# Minibinder designs against a DUF2288 domain-containing protein

The target was a DUF2288 domain-containing protein from Pseudomonadota.

Target sequence: MADSPEQLRARLEAETGPISWSELERHFARGVVIHVARELDLVEVAARMVEDDKDTMTSWLDTGQVNPATDEQARDWQDRSARFRAVVAAPWVVVQEQ

Starting binder: SVLFILYKMMVSSFARRFTRAVERGDDDVVDVIEDFEEGVEFFKRALIARGDDDREAIRELDRLVTELIRLKRDYARSR

Structure prediction before any mutation:
Amino acid sequence: MADSPEQLRARLEAETGPISWSELERHFARGVVIHVARELDLVEVAARMVEDDKDTMTSWLDTGQVNPATDEQARDWQDRSARFRAVVAAPWVVVQEQ
Amino acid sequence: SVLFILYKMMVSSFARRFTRAVERGDDDVVDVIEDFEEGVEFFKRALIARGDDDREAIRELDRLVTELIRLKRDYARSR
């Protein structure tokens, strides 16, 4: 019924794709955008979210490596017309700047 | 749950965003509220699908929806 860890990661990897800020903006306005720092693996973060790994997520949130997108970030992204890799971990849109 | 942790952070961010929009008199204030209401409904559906262990989170979402309805009403009166 549920995916194995390997199957989940493969599915998330296959569903990862590019998104521009202009496309991401509507999701940011809904409050569902999660930013991932460059040093982390986007697919691994999404997998931890799907698997409800509170300890790992709390650690990343505490260091700022993962954060719910802020207004300040959104303004910077708009100013630079930023582009991202994105994957959905419903209801979240999880993004990492390219 | 990870969903609940992230959701609480997002609520705080929304509160700041809303306050700033009202203070500026931005034309978008109603759109900001409506977009966030839509996000809350997605969260609520996700929590319900996960089962009973998230009853506290559902209660918190119900309180937030009530507050959003009040904020929309108060904003409408001030216009």
């Amino acid at each position: 019924m549920a995916d194995s860890p390997e199957q989940l990661r493969a599915r998330l990897e296959a569903e990862t794709g590019p998104i521009s800020w202009s496309e991401l903006e509507r999701h940011f306005a809904r409050g569902v955008v999660i930013h991932v720092a460059r040093e982390l693996d986007l697919v691994e973060v999404a997998a931890r979210m799907v698997e409800d790994d509170k300890d790992t997520m709390t650690s990343w949130l505490d260091t700022g490596q993962v954060n719910p997108a802020t207004d300040e970030q959104a303004r910077d992204w708009q100013d630079r017309s930023a582009r991202f890799r994105a994957v959905v971990a419903a209801p979240w849109v999880v993004v990492q700047e390219q | 749950s990870v969903l609940f942790i992230l959701y609480k952070m997002m609520v705080s961010s929304f509160a700041r965003r809303f306050t700033r929009a009202v203070e500026r008199g931005d034309d978008d204030v109603v759109d900001v509220i409506e977009d966030f209401e839509e996000g809350v409904e997605f969260f609520k559906r996700a929590l319900i699908a996960r089962g009973d262990d998230d009853r506290e989170a559902i209660r918190e979402l119900d309180r937030l929806v009530t507050e959003l309805i009040r904020l929309k009403r108060d904003y409408a009166r001030s216009r």

Nothing was measured in the lab, and all structures and effects on binding described here are a model's predictions.

## M10I and R17W

The first design combined M10I and R17W in the binder's first helix and was a poorer predicted binder than the starting sequence, which remained the reference. M10 had rested against the target's G31, V32, P68 and W92, while R17 had formed a salt bridge with target D71. The altered binder could not be placed reliably. Tryptophan cannot keep a salt bridge, and isoleucine branches close to the backbone, so either change could have been responsible.

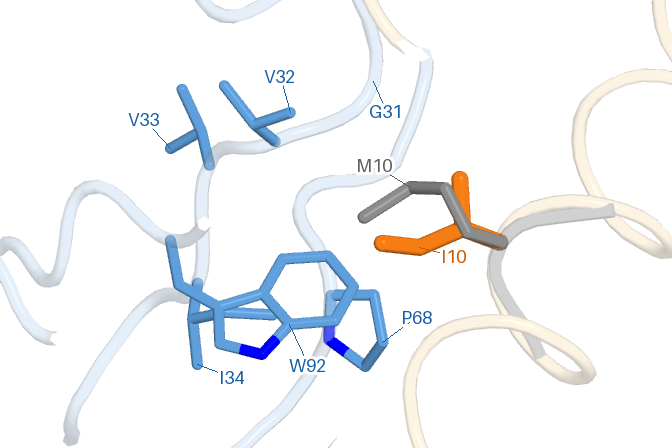
M10I among target residues including G31, V32, P68 and W92, with the old side chain gray, the new one orange and the target's residues blue. Here and below, any dashes link polar atoms that lie close in one sampled model; only those that persist from model to model count as bonds in the text.

## M10Y

With M10Y as the only change, computed binding went down, and the reference was kept. The modelled complex was too uncertain to assign contacts to the tyrosine. A rigid ring with a polar hydroxyl probably fitted less easily than flexible methionine between the target's G31–V32 loop, P68 and W92.

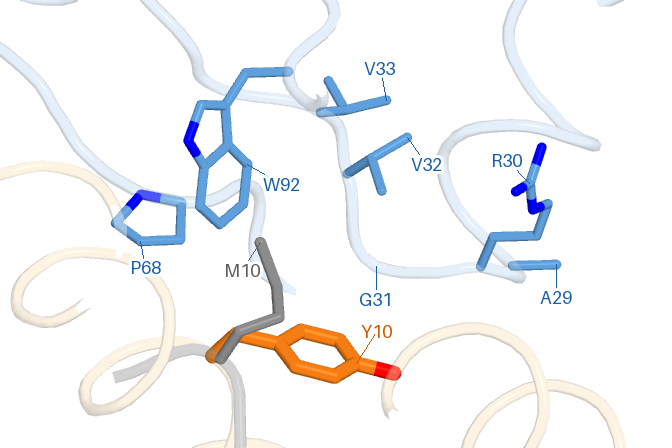
M10Y beside target residues A29 to V33, P68 and W92.

## E38Y and F43E

Two changes in the second helix, E38Y and F43E, were together expected to reduce affinity and were dropped. In the reference, E38 paired with target R30, and F43 lay against target P91 and W92. No dependable binding position emerged for this design. It removed a favorable charge pair and put a carboxylate where a hydrophobic ring had been, two plausible costs that could not be separated.

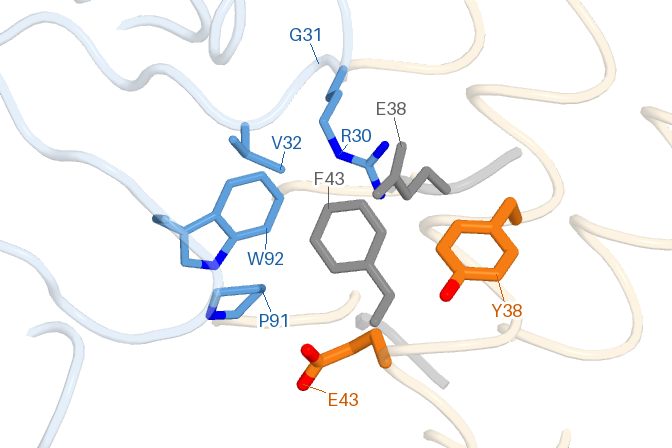
F43E and E38Y with target R30, G31, V32, P91 and W92.

## M10L

M10L left computed binding about the same, so the reference retained methionine. Leucine kept the contacts with target G31, P68 and W92 and lost the one with V32. This suggested that another aliphatic side chain of similar size could do the job, and that reaching V32 mattered little.

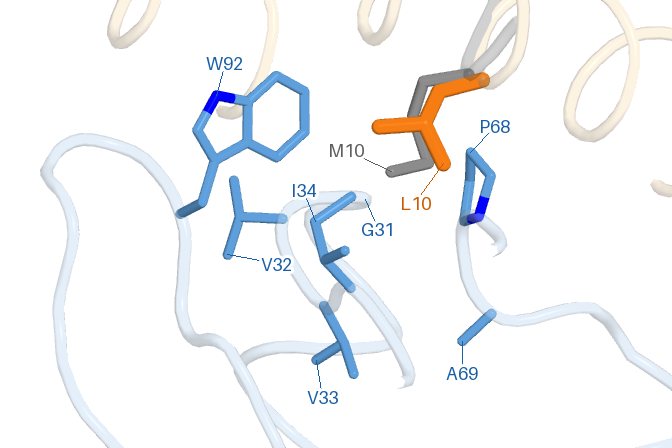
M10L near target residues G31 to I34, P68, A69 and W92.

## M9R and F42Y

The design carrying M9R in the first helix and F42Y in the second was a better predicted binder and became the reference. R9 preserved methionine's contacts with target L61 and P68 and added a salt bridge to target D62. Arginine can do both because its charge sits at the end of a hydrocarbon stem. Y42 touched target P91, as phenylalanine had. The new charge pair offered one explanation, but the gain could not be assigned to either change alone.

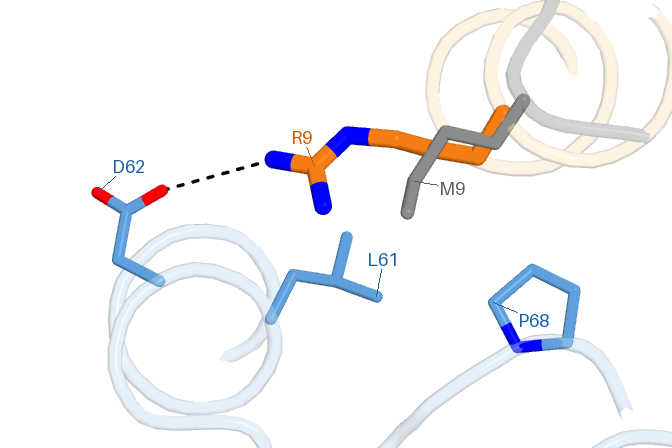
M9R with target L61, D62 and P68.

## I5T and L6F

Computed binding fell sharply when I5T and L6F were made together in the first helix, and neither was kept. I5 had leaned on target K54, and L6 had sat among the target's hydrophobic I34, L61 and W92. The model found no convincing arrangement for the new complex. Phenylalanine may have been too bulky for leucine's site, while threonine offered less nonpolar surface to the lysine's carbon chain.

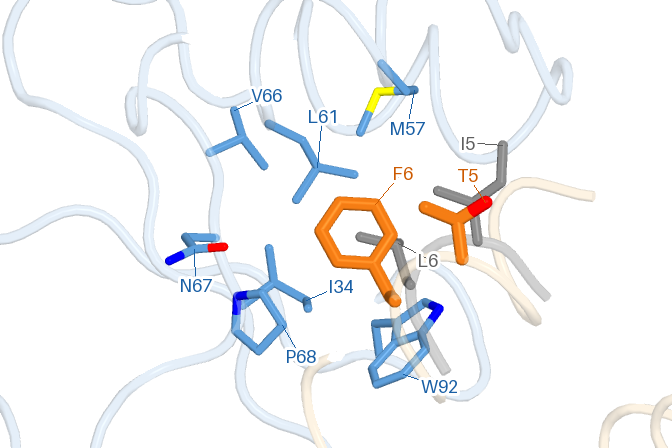
L6F and I5T with target residues including I34, M57, L61, P68 and W92.

## S13N

S13N, in the first helix, was expected to enhance affinity greatly and joined M9R and F42Y in the reference. Serine had only grazed target A69, whereas asparagine formed hydrogen bonds to the backbone of target P68 and A69. Binder R17 also gained a contact with target F28. The longer amide side chain apparently reached backbone groups that the short hydroxyl could not, which may have steadied this part of the helix.

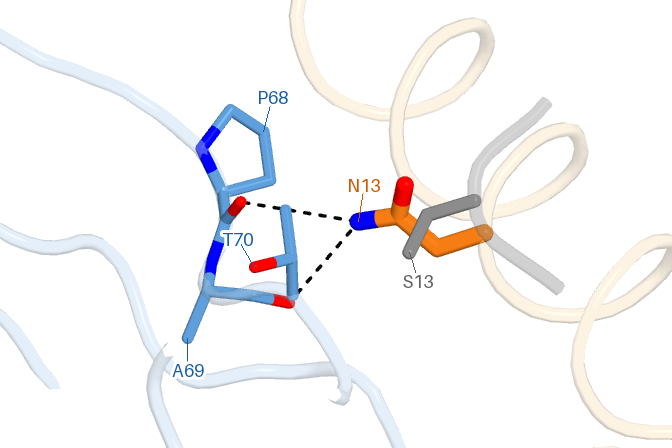
S13N next to target P68, A69 and T70.

## V2F

V2F, at the start of the first helix, gave a much poorer predicted binder and was discarded. Valine had nestled among target M49, D52, D53, K54 and M57, with a backbone hydrogen bond to D52. Phenylalanine touched K54, M57 and L61 instead, and the hydrogen bond disappeared. Binder L3 also lost target P91, and binder I5 lost target K54. The ring was probably too large for valine's niche and displaced the end of the helix.

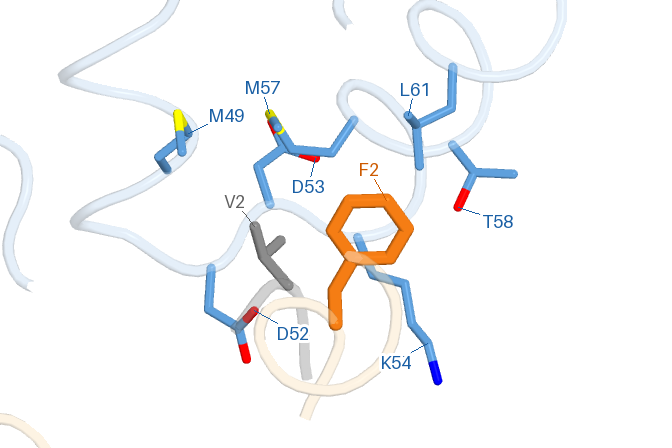
V2F amid target M49, D52, D53, K54, M57, T58 and L61.

## I5F and D35Y

Pairing I5F with D35Y drove computed binding far down, leaving the reference unchanged. I5 had contacted target K54, and D35, in the second helix, had contacted target A29. Where the new rings would sit was unclear because the binder's placement was itself uncertain. Either might have crowded a spot that had suited a smaller side chain.

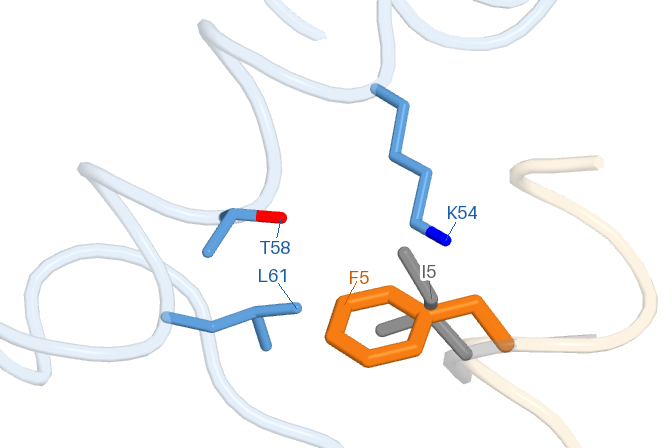
I5F with target K54, T58 and L61.

## M10W

On its own, M10W was expected to reduce affinity substantially, and it was not adopted. In the reference, M10 touched target G31 and W92. Tryptophan lay against target R30 and G31 and hydrogen-bonded to their backbone, but gave up W92. Binder N13 also lost its bond to target A69, and binder R17 its contact with target F28. As with tyrosine, a large ring seemed to fit position 10 badly, and its new bonds apparently did not repay the disruption along the helix.

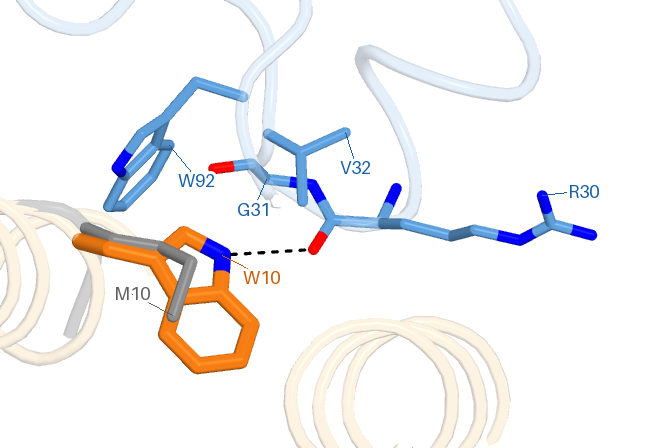
M10W alongside target R30, G31, V32 and W92.

## L3G and D35E

The combination of L3G and D35E made a far poorer predicted binder and was set aside. L3 had covered target P91 and W92, while glycine only brushed target D52 and W92. E35 made glancing contact with target A29 and R30, in place of aspartate's firmer contact with A29.

Binder R17 lost its interactions with target F28 and the A29 backbone, and binder E38 lost its salt bridge to target R30. New contacts from binder L6 to target M57 and binder Y42 to target V32 did not compensate. Glycine removes hydrophobic surface and tends to weaken helices, making it a likely contributor, though D35E may also have mattered.

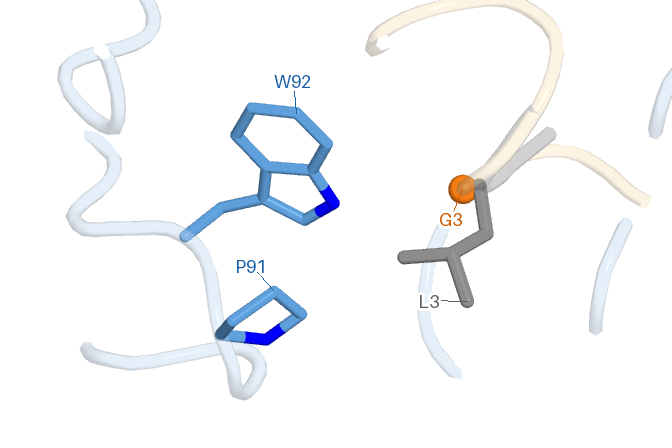
L3G opposite target P91 and W92.

## L3F and F36I

Computed binding went down with L3F and F36I, so the reference stood. F3 met target P91 and W92 just as leucine had. In the second helix, F36 had only skimmed target A29 and R30, and I36 had no consistent contact. Binder M10 lost target W92, although binder F14 gained target R30 and G31 and binder F43 gained target V32. This mixture of gains and losses did not clearly explain the decline.

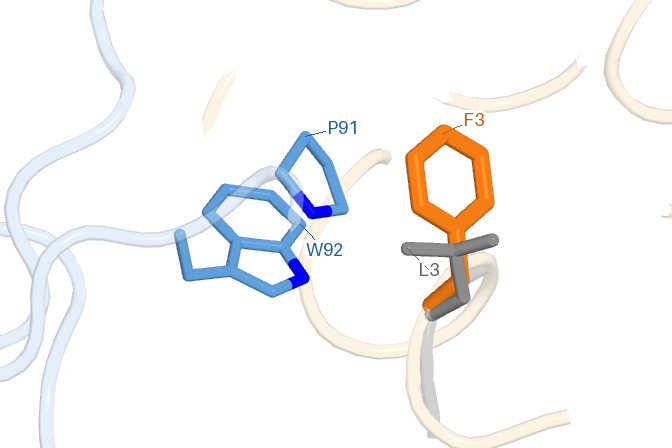
L3F with target P91 and W92.

## R9F and F36E

R9F together with F36E was expected to reduce affinity markedly, and both were dropped. In this reference, R9 lay against target L61 and P68 but no longer showed the salt bridge to D62, and F36 was at the fringe of target A29 and R30. The new design yielded no trustworthy complex. A rigid ring may have suited position 9 less than a flexible chain, or a charge at position 36 may have disturbed the binder's own fold.

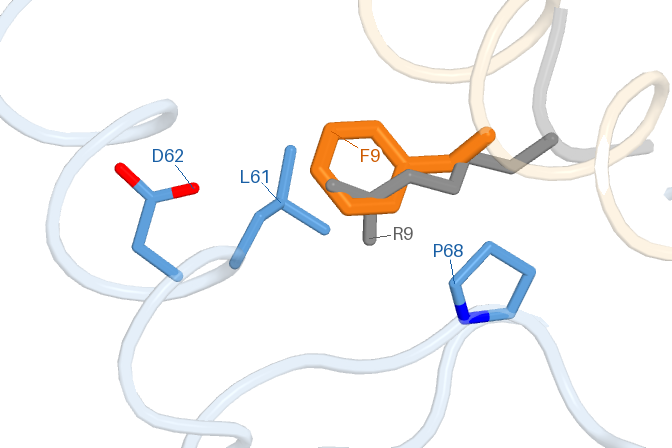
R9F near target L61, D62 and P68.

## L6A and F43L

A design with L6A and F43L was a much poorer predicted binder and did not replace the reference. L6 had contacted target I34, L61 and W92, and F43 had met the same tryptophan from the second helix. The model could not settle on a position for this binder. Shrinking both side chains probably left the hydrophobic surface around target W92 poorly covered, though their separate shares were unknown.

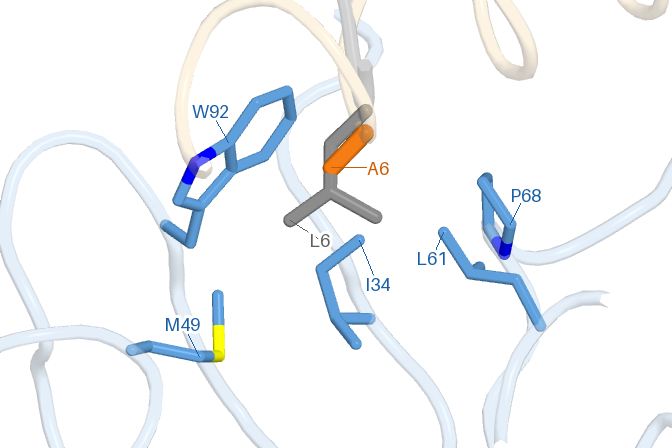
L6A among target I34, M49, L61, P68 and W92.

## L6N

The single change L6N sent computed binding steeply down and was rejected. Leucine's contacts with target I34, L61 and W92 gave way to a complex too uncertain to interpret. Asparagine is close to leucine in size, so polarity was the likelier problem: an amide buried against these side chains would lose its water with few hydrogen-bond partners in return.

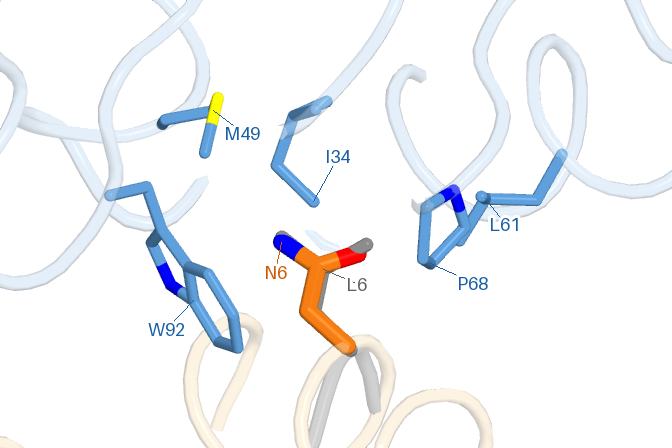
L6N with target I34, M49, L61, P68 and W92.

## L3M

L3M was expected to enhance affinity and was carried into the reference. Methionine kept leucine's contact with target P91 but not the one with W92. Elsewhere, binder A46 came against target A90, and binder R20 regained the salt bridge to target D71 seen in the starting design. The local contacts alone did not account for the gain. An unbranched, flexible side chain may have let both helices settle more favorably than leucine or phenylalanine did.

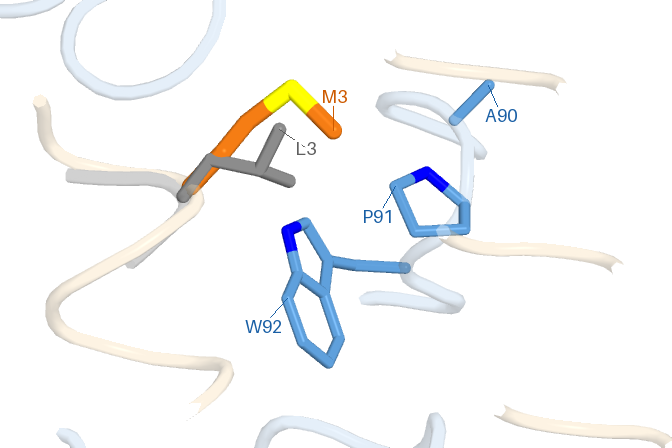
L3M beside target A90, P91 and W92.

## R9M

R9M restored the starting residue and left predicted affinity essentially unchanged, so arginine stayed in the reference. Both side chains rested on target L61 and P68, suggesting that a long, flexible chain mattered more here than charge. This hinted that F42Y had contributed to the earlier paired gain, but the intervening changes prevented a firm conclusion.

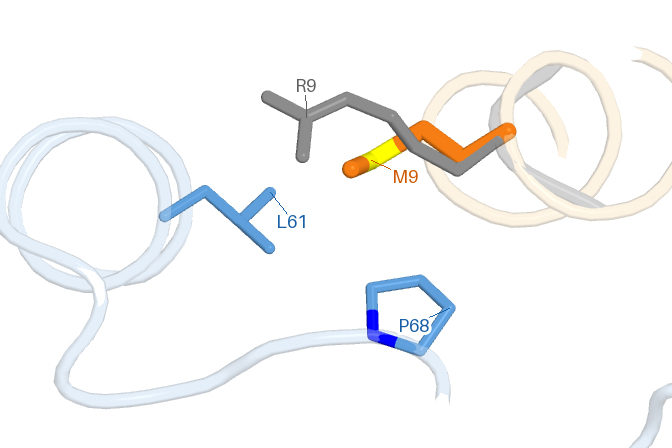
R9M with target L61 and P68.

## The final design: L3M, M9R, S13N and F42Y

The best design overall carried these four changes and was a far better predicted binder than the starting sequence, with a confidently modelled interface.

Final binder: SVMFILYKRMVSNFARRFTRAVERGDDDVVDVIEDFEEGVEYFKRALIARGDDDREAIRELDRLVTELIRLKRDYARSR

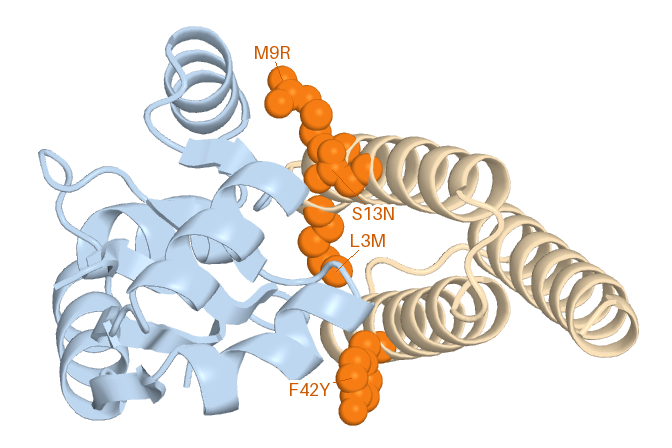
The whole final complex, with the target pale blue, the binder pale orange and the side chains that differ from the start as orange spheres.

## What the predictions favored

The predictions favored closely fitting, nonaromatic side chains early in the binder's first helix. Small V2 suited the niche around target M49 and D52, flexible M3 met target P91, and I5 lay along target K54. Position 6 called for a hydrophobic residue like leucine against target I34, L61 and W92. Position 9 accepted arginine or methionine, and position 10 methionine or leucine.

Farther along, the favored contacts were mostly polar. Asparagine at position 13, bonded to the backbone of target A69, gave the only large predicted gain from a single change, and binder R17 and R20 paired with target D71. In the second helix of the final design, E38 formed a salt bridge and Y42 a hydrogen bond with target R30, while F43 and A46 covered target A90 to W92. None of these second-helix positions was changed alone, so their preferences were less certain.

The clearest things to avoid were aromatic rings at binder positions 2 and 10 and a polar residue at position 6. Paired changes also argued, less directly, against glycine or phenylalanine at position 3, replacing I5 or F43, resizing L6, and removing the charges that faced target R30 and D71.